The target was hemoglobin-like protein HbN from Alphaproteobacteria.

Target sequence: MSQTLYDKYGGFKTVSRIVMTFYDLVLDSDEVGGFFEDVDLPRLVDHQTKFISSLLGGPVSFNDDRLLAVHRTLDIGHADFDFISNLLCEALEAHGMSEADIKTTLAAVDSKRHVIVTTS

Starting minibinder sequence: SSKEARRLAVVLVMLALYLAIALEEMEERRRREEEEEEEEEDEDEDVMSPEELAKLKRALERAKKAYRALR

The two are predicted to dock like this:
């Protein structure tokens, strides 16, 4: 039986580090950091890690209906989604994921486009 | 600018994913409590508190307003 990408790259710990890199790329110093001021960042990172882990074949799954319900009012566009995907690509590269595995991971992320991009 | 709007979109998605997963965890706890009221047990406090949930919802609304102002 083939190994999941989650197991191949070191499980939850590695995914957590990828997510932290992604977060650092988003912050780009202080520009948007204030929006996280009252948020429990360790818990946010943990929840993001669970989501990415599920996409990599890890031991969690999520209800697409709940994801859709929360994203429905945000007006995230396809160009926004592409930007998010590119930042994740950068984070994956920073942690040594092979080009082929990055393509597989980003395809799994893209499968959630219909849930995240709900208008415009 | 376009880059600012893109970064805010990422913030929105990050906060929204956190909220969605937290709500799923709270719903699972509620379901288990319904079963355990029949068996008289409470569950662990791993789920987000009402105060933390309120803070997350406010953060999401602030980010949404900023995003729409730039978009």
């Amino acid at each position: 039986m083939s190994q999941t990408l989650y197991d191949k790259y070191g499980g939850f710990k590695t995914v957590s580090r990828i997510v932290m890199t992604f977060y650092d790329l988003v912050l780009d110093s202080d520009e948007v950091g204030g929006f996280f001021e009252d948020v429990d960042l360790p818990r946010l990172v943990d929840h993001q890690t669970k989501f990415i882990s599920s996409l990599l074949g890890g031991p969690v799954s999520f209800n697409d209906d709940r994801l859709l319900a929360v994203h429905r009012t945000l007006d995230i566009g396809h160009a926004d989604f592409d930007f998010i995907s590119n930042l994740l690509c950068e984070a994956l590269e920073a942690h040594g994921m092979s080009e082929a595995d990055i393509k597989t991971t980003l395809a799994a992320v893209d499968s959630k486009r219909h849930v995240i991009v709900t208008t415009s | 600018s376009s880059k600012e709007a893109r970064r805010l979109a990422v913030v929105l998605v990050m906060l929204a994913l956190y909220l969605a997963i937290a709500l799923e965890e709270m719903e699972e706890r509620r379901r288990r409590e319904e079963e355990e009221e029949e068996e008289e047990e409470d569950e662990d406090e791993d789920v987000m508190s009402p105060e933390e949930l309120a803070k997350l919802k406010r953060a999401l609304e602030r980010a949404k307003k900023a995003y729409r102002a730039l978009r």

Every structure and every effect on binding reported here came from computation, not from experiment.

The first variant, V10T/E24V, was expected to weaken the complex with the target greatly, and the starting design remained the incumbent. In the binder's first helix, Val10 had sat among target Phe22, Val26, Phe83 and Ile84, while Glu24 had rested on target Phe62. The variant could not be placed reliably on the target. A threonine hydroxyl may have been costly in such nonpolar surroundings, but the two mutations were not separated.

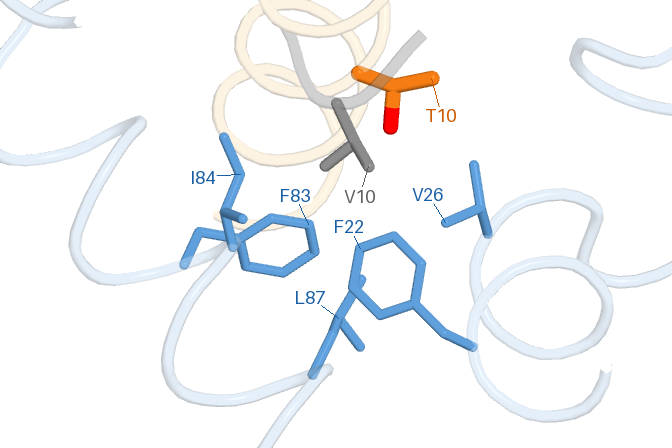
V10T laid onto the earlier design's pose, with the old side chain in gray, the new one in orange, and target Phe22, Val26, Phe83 and Ile84 in blue. The close-ups each come from a single predicted structure, whose polar contacts are dashed; the description keeps to bonds found in a majority of the models.

Against the incumbent, R7L/M48P was predicted to leave binding about unchanged, and it was not kept. Binder position 7 exchanged a salt bridge with target Glu31 for nonpolar contact with target Phe83, possibly an even trade. In the binder's loop, Met48 had only grazed target Arg43, and proline stayed similarly peripheral.

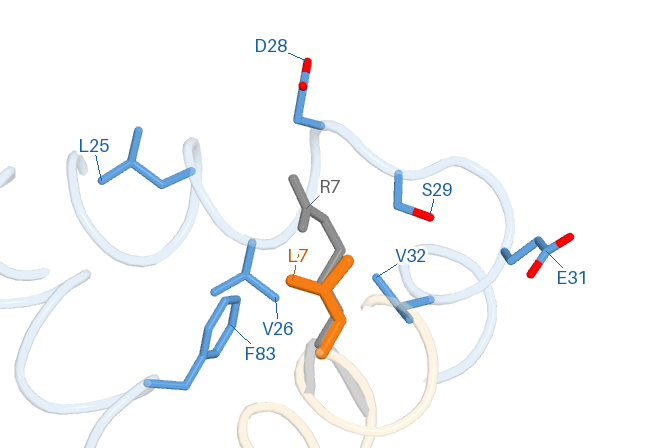
R7L with target Val26, Asp28, Glu31 and Phe83.

With Y18H included, the binder was predicted to outbind the incumbent, and the mutation was carried forward. Tyr18, in the first helix, had packed against target Val39, Arg43, Leu44 and His47. Histidine gave up Val39 but kept the others, and formed hydrogen bonds to target His47, including one involving the backbone. The smaller, polar ring appeared to add hydrogen bonding at little cost in packing.

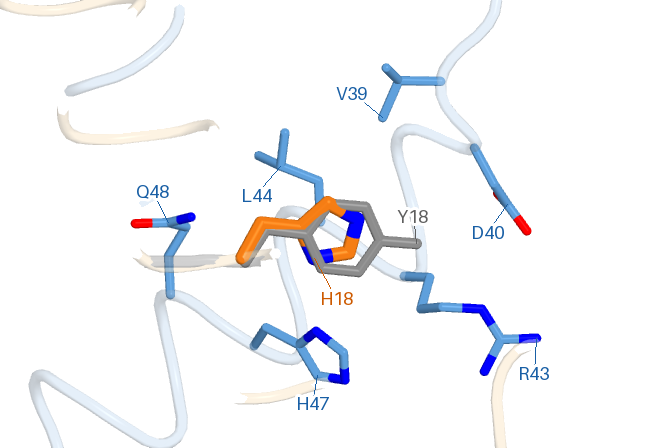
Y18H with target Val39, Arg43, Leu44 and His47.

Relative to the new incumbent, R6Y/R7W made the modelled interaction neither stronger nor weaker, and it was set aside. Binder Arg6 and Arg7 had formed salt bridges with target Asp80 and Asp28, respectively. Tyr6 lay against target Ala79, Asp80 and Phe83, while Trp7 spread over target Leu25, Val26, Ser29, Val32, Phe83 and Leu87. The broader aromatic packing may only have offset the loss of the salt bridges and of Arg7's hydrogen bonds to the target backbone.

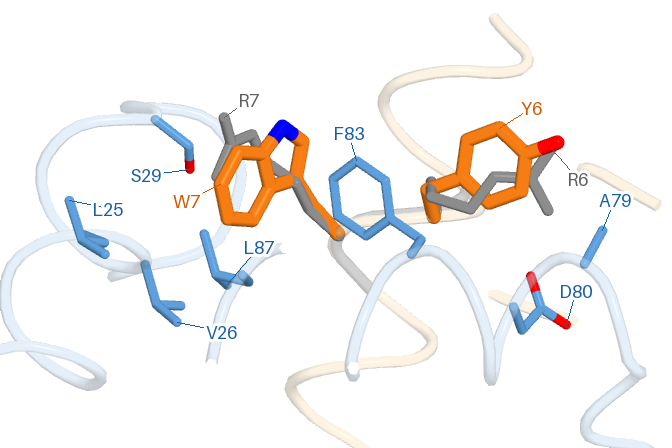
R6Y/R7W with target Leu25, Val26, Asp80, Phe83 and Leu87.

The A63E variant was computed to bind the target far worse and was rejected. Ala63, in the binder's second helix, had lain against target Phe35, and with glutamate there no dependable binding pose emerged. A longer, charged side chain was probably hard to accommodate against the aromatic ring.

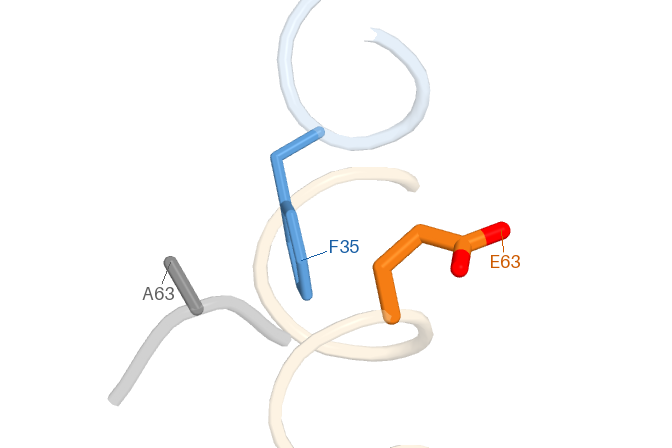
A63E laid onto the earlier design's pose, beside target Phe35.

I21F was expected to leave the stability of the complex essentially unchanged and was not adopted. Binder Ile21 had contacted target His47 and Phe62, and phenylalanine also reached target Lys50 and Phe51. The site evidently had room for a ring, although the wider contact brought no clear benefit.

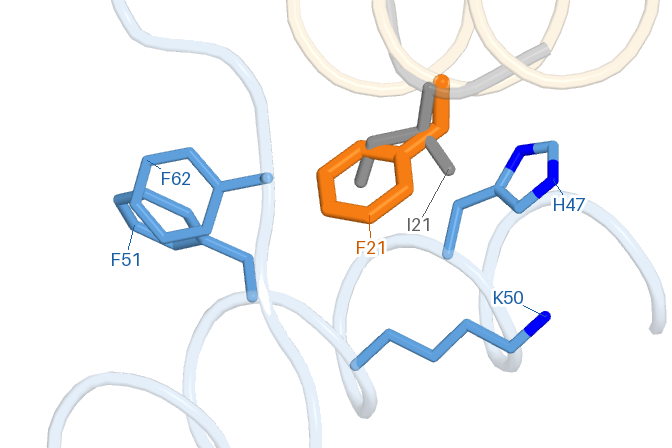
I21F with target His47, Lys50, Phe51 and Phe62.

Against the incumbent, M14L/H18F was predicted to give a much poorer binder, and it was discarded. Binder Leu14 kept methionine's contact with target Phe22 and its backbone hydrogen bond to target Gln48, but packed against Gln48 in place of target Tyr23. Binder Phe18 regained the contact with target Val39 and lost the hydrogen bonds to target His47. That loss was consistent with the earlier advantage of histidine over tyrosine, though the branched leucine could also have contributed.

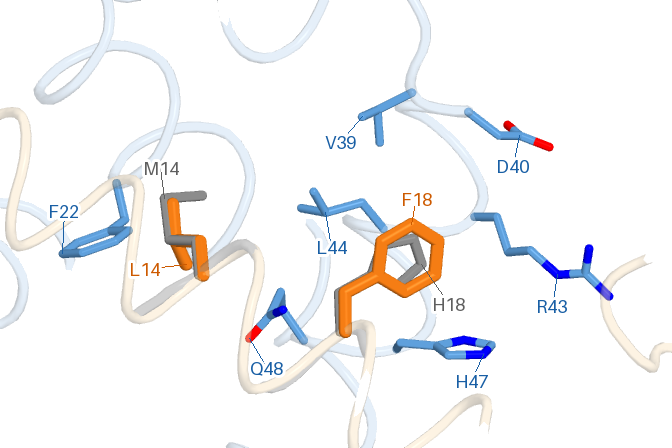
M14L/H18F with target Phe22, Val39, Arg43, His47 and Gln48.

With H18S in place, the binder was expected to underperform the incumbent, so His18 was retained. Serine preserved the hydrogen bonds to target His47 and the packing against that residue and target Leu44, but no longer reached target Arg43. Binder Glu25 also lost its packing against His47. Hydrogen bonding alone therefore seemed insufficient at position 18, where only histidine, of the residues tried, combined it with enough bulk to meet Arg43.

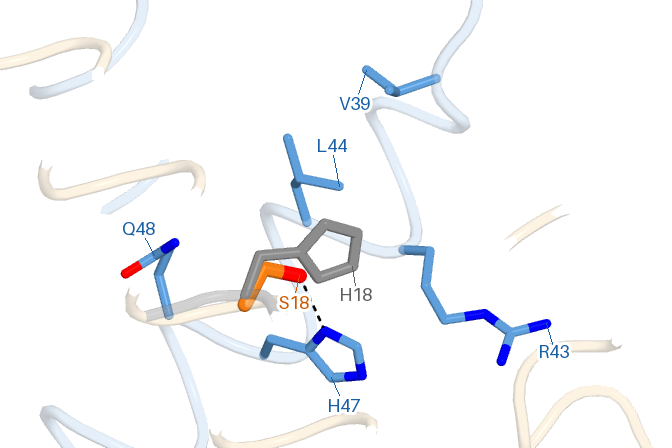
H18S with target Arg43, Leu44 and His47.

Relative to the incumbent, R6H/L17I made the predicted interaction stronger, and both mutations were carried forward alongside Y18H. Binder His6 kept arginine's contacts with target Ala79 and Phe83, and replaced the salt bridge to target Asp80 with packing and a hydrogen bond. Binder Ile17 touched target Phe51, as leucine had. Elsewhere, binder Lys3, Met14 and Ala16 gained packing against target Phe83, Gln48 and Val70, respectively. The first helix may have seated more closely, but neither mutation could be credited alone.

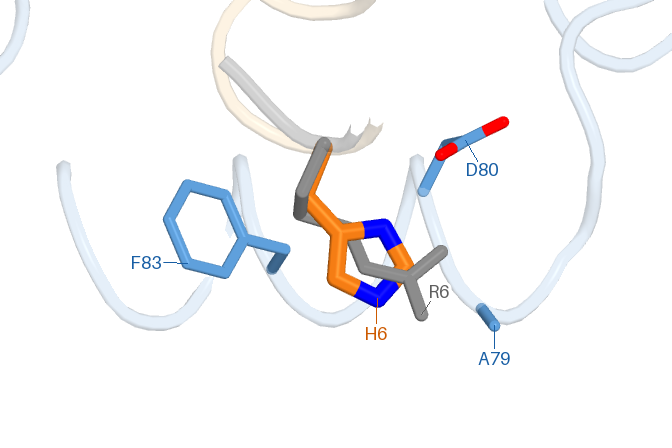
R6H with target Ala79, Asp80 and Phe83.

For the R62F variant, the prediction was far weaker binding, and the incumbent stood. Arg62, in the second helix, had leaned on target Phe35, and the variant yielded no trustworthy model of the complex. Phenylalanine might seem a natural partner for another aromatic ring, and the original contact did not explain so large a loss.

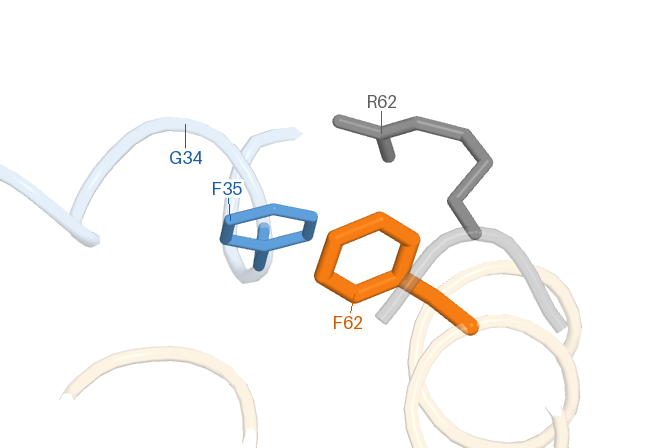
R62F laid onto the earlier design's pose, beside target Gly34 and Phe35.

K64H was expected to leave the complex about as stable as before and was not retained. Like lysine, binder His64 packed against target Leu74, and it added hydrogen bonds to the backbone of target Thr73 and Leu74. Contact with Leu74 also passed from binder Leu12 to binder Leu60. Hydrogen bonds to this target loop may have offered little over those it could make with water.

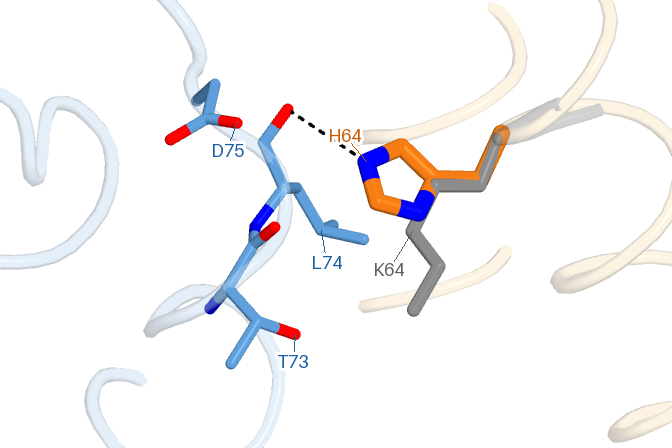
K64H with target Thr73, Leu74 and Asp75.

Against an incumbent that now carried R6H/L17I, I21F was again predicted to give an equivalent binder, and Ile21 stayed. Isoleucine already touched target His47, Phe51 and Phe62 in this background. The ring added target Lys50, and binder Ile17 gained contact with target Gln48, but the aliphatic side chain apparently covered the patch well enough.

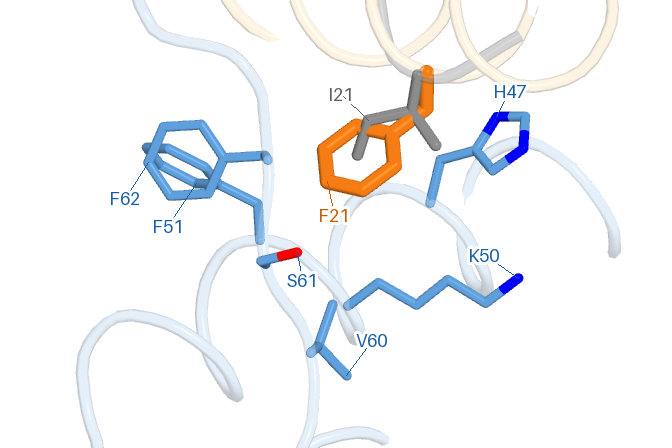
I21F with target His47, Lys50, Phe51, Val60 and Phe62.

Once I17P was included, the binder was predicted to fall far short of the incumbent, and the mutation was rejected. Binder Ile17 had packed against target Phe51, whereas the proline variant had no well-defined placement. Proline lacks the amide hydrogen needed for helical hydrogen bonding, so it probably distorted the helix that supplied most of the interface.

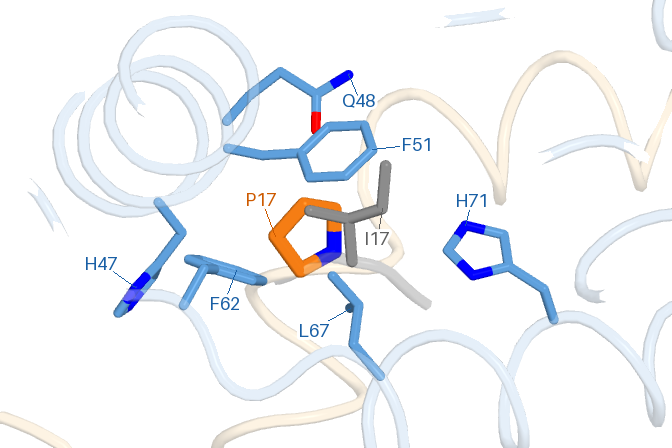
I17P with target His47, Gln48, Phe51 and His71.

Relative to the incumbent, V10A/I21F left the computed strength of the interaction about the same and was not kept. Binder Ala10 still touched target Val26 and Ile84 but lost target Phe22 and Phe83, while binder Phe21 again reached target Lys50. Since I21F alone had been neutral, position 10 appeared to tolerate a smaller nonpolar residue. The loss with V10T/E24V thus more plausibly reflected threonine's polarity, the mutation at position 24, or both, than a strict need for valine.

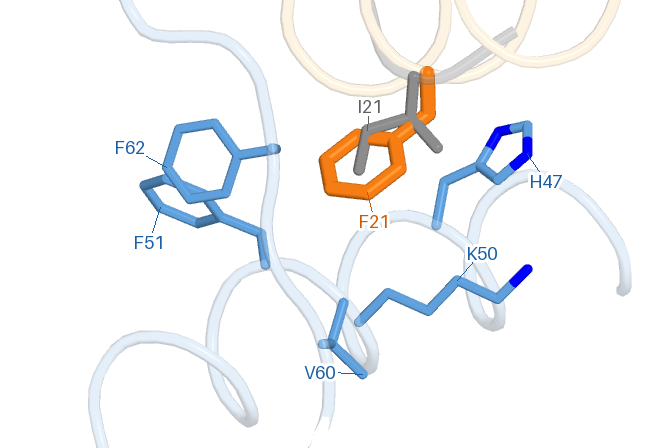
I21F with target His47, Lys50, Phe51 and Phe62.

The V13W/A63Y variant bound the target worse in the prediction and was dropped. Binder Val13 had contacted target Ile76, Ile84 and Ile116, and tryptophan left Ile76 while extending to target Phe22, Phe51 and His71. Binder Tyr63 stayed on target Phe35 and added hydrogen bonds to its backbone and to target Asp38. However, binder Leu8, Val11 and Leu12 lost contact with target Phe35, Phe36 and Leu74, respectively. Although other contacts formed nearby, one or both bulky residues may have disturbed the fit of the first helix.

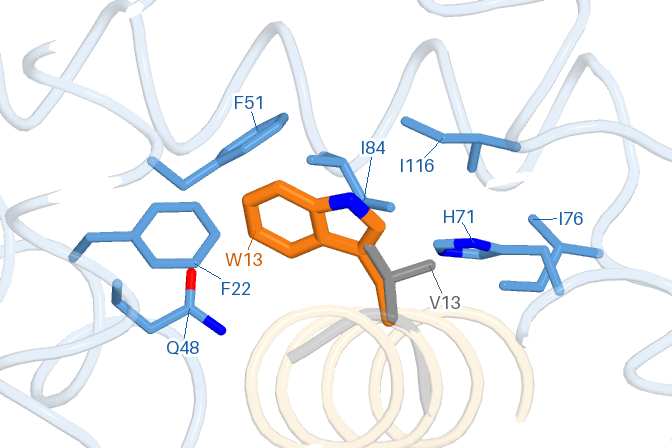
V13W with target Phe22, Phe51, His71, Ile76, Ile84 and Ile116.

D46R/K64H was expected neither to strengthen nor to weaken the complex, and the incumbent was retained. Binder loop residue 46 kept its backbone hydrogen bond to target Arg43 despite the charge reversal, which suggested that its side chain mattered little. Binder His64 repeated its hydrogen bonds to the backbone of target Thr73 and Leu74, again without evident gain.

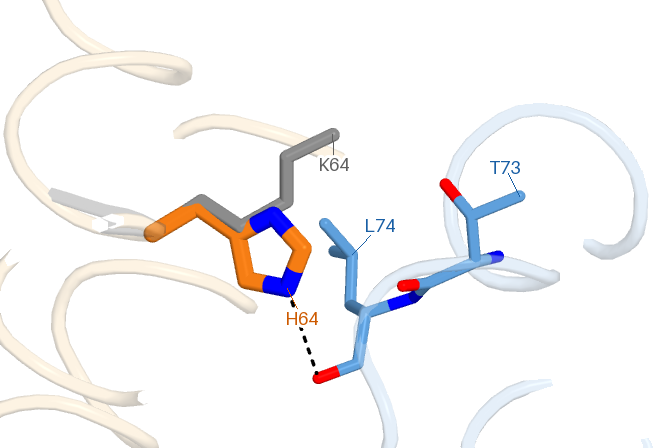
K64H with target Thr73 and Leu74.

Against the incumbent, R7L alone was predicted to leave affinity much as it was, and it was not adopted. Binder Arg7 gave up its salt bridge with target Asp28, and leucine instead met target Phe83. Binder Met14 also traded contact with target Tyr23 for target Phe36. As before, ionic and nonpolar contacts seemed roughly interchangeable at position 7.

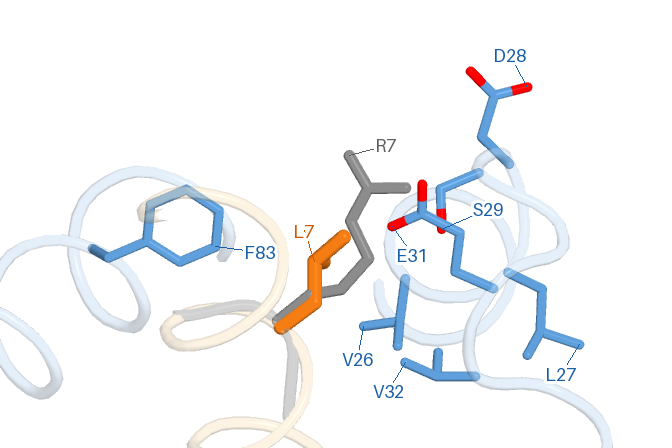
R7L with target Val26, Asp28, Glu31 and Phe83.

With K3R included, the binder was expected to track the incumbent closely, and Lys3 was kept. Near the binder's amino terminus, lysine had rested on target Phe83, whereas arginine made no persistent contact with the target. That peripheral packing probably contributed little.

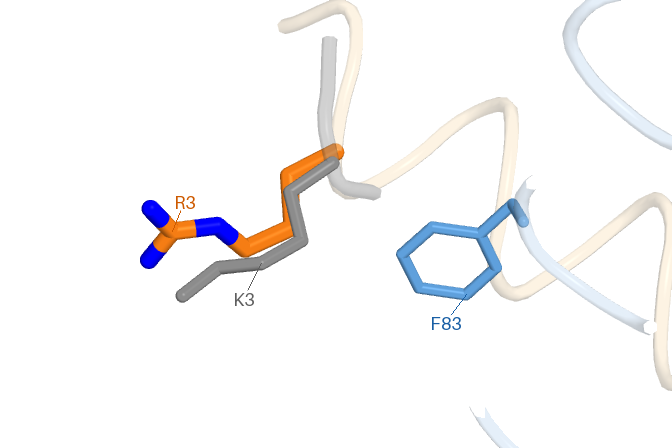
K3R with target Phe83.

The best design overall carried R6H/L17I/Y18H and was predicted to bind far better than the starting design, through a confidently modelled interface.

Final sequence: SSKEAHRLAVVLVMLAIHLAIALEEMEERRRREEEEEEEEEDEDEDVMSPEELAKLKRALERAKKAYRALR

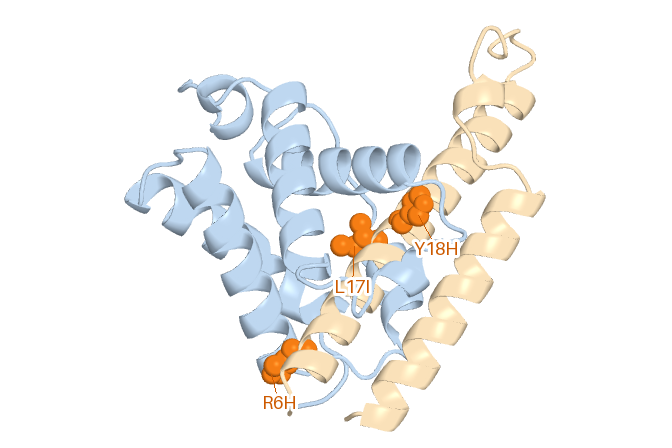
The final complex, with the target in pale blue, the binder in pale orange and the side chains of R6H/L17I/Y18H as orange spheres.

Taken together, the predictions favored a binder with an unbroken, largely nonpolar helix laid along the target. Binder Val10, Val11, Val13, Met14, Ile17 and Ile21 met a surface that included target Phe22, Phe35, Phe36, Phe51, Phe62 and Ile84. The clearest preference was for histidine at binder position 18, where it could both hydrogen-bond to target His47 and pack against target Arg43 and Leu44. Binder His6, bonded to target Asp80, and binder Ile17, against target Phe51, were favored as a pair. In the second helix, the predictions supported keeping Arg62 and a small, uncharged Ala63 against target Phe35.

The predictions argued against proline at binder position 17, serine or tyrosine at 18, phenylalanine at 62 and glutamate at 63. They also disfavored V10T/E24V, M14L/H18F and the bulky V13W/A63Y, though only as combinations. Binder positions 3, 7, 21, 46, 48 and 64 tolerated the substitutions tried, but additional contacts at those sites did not raise predicted affinity.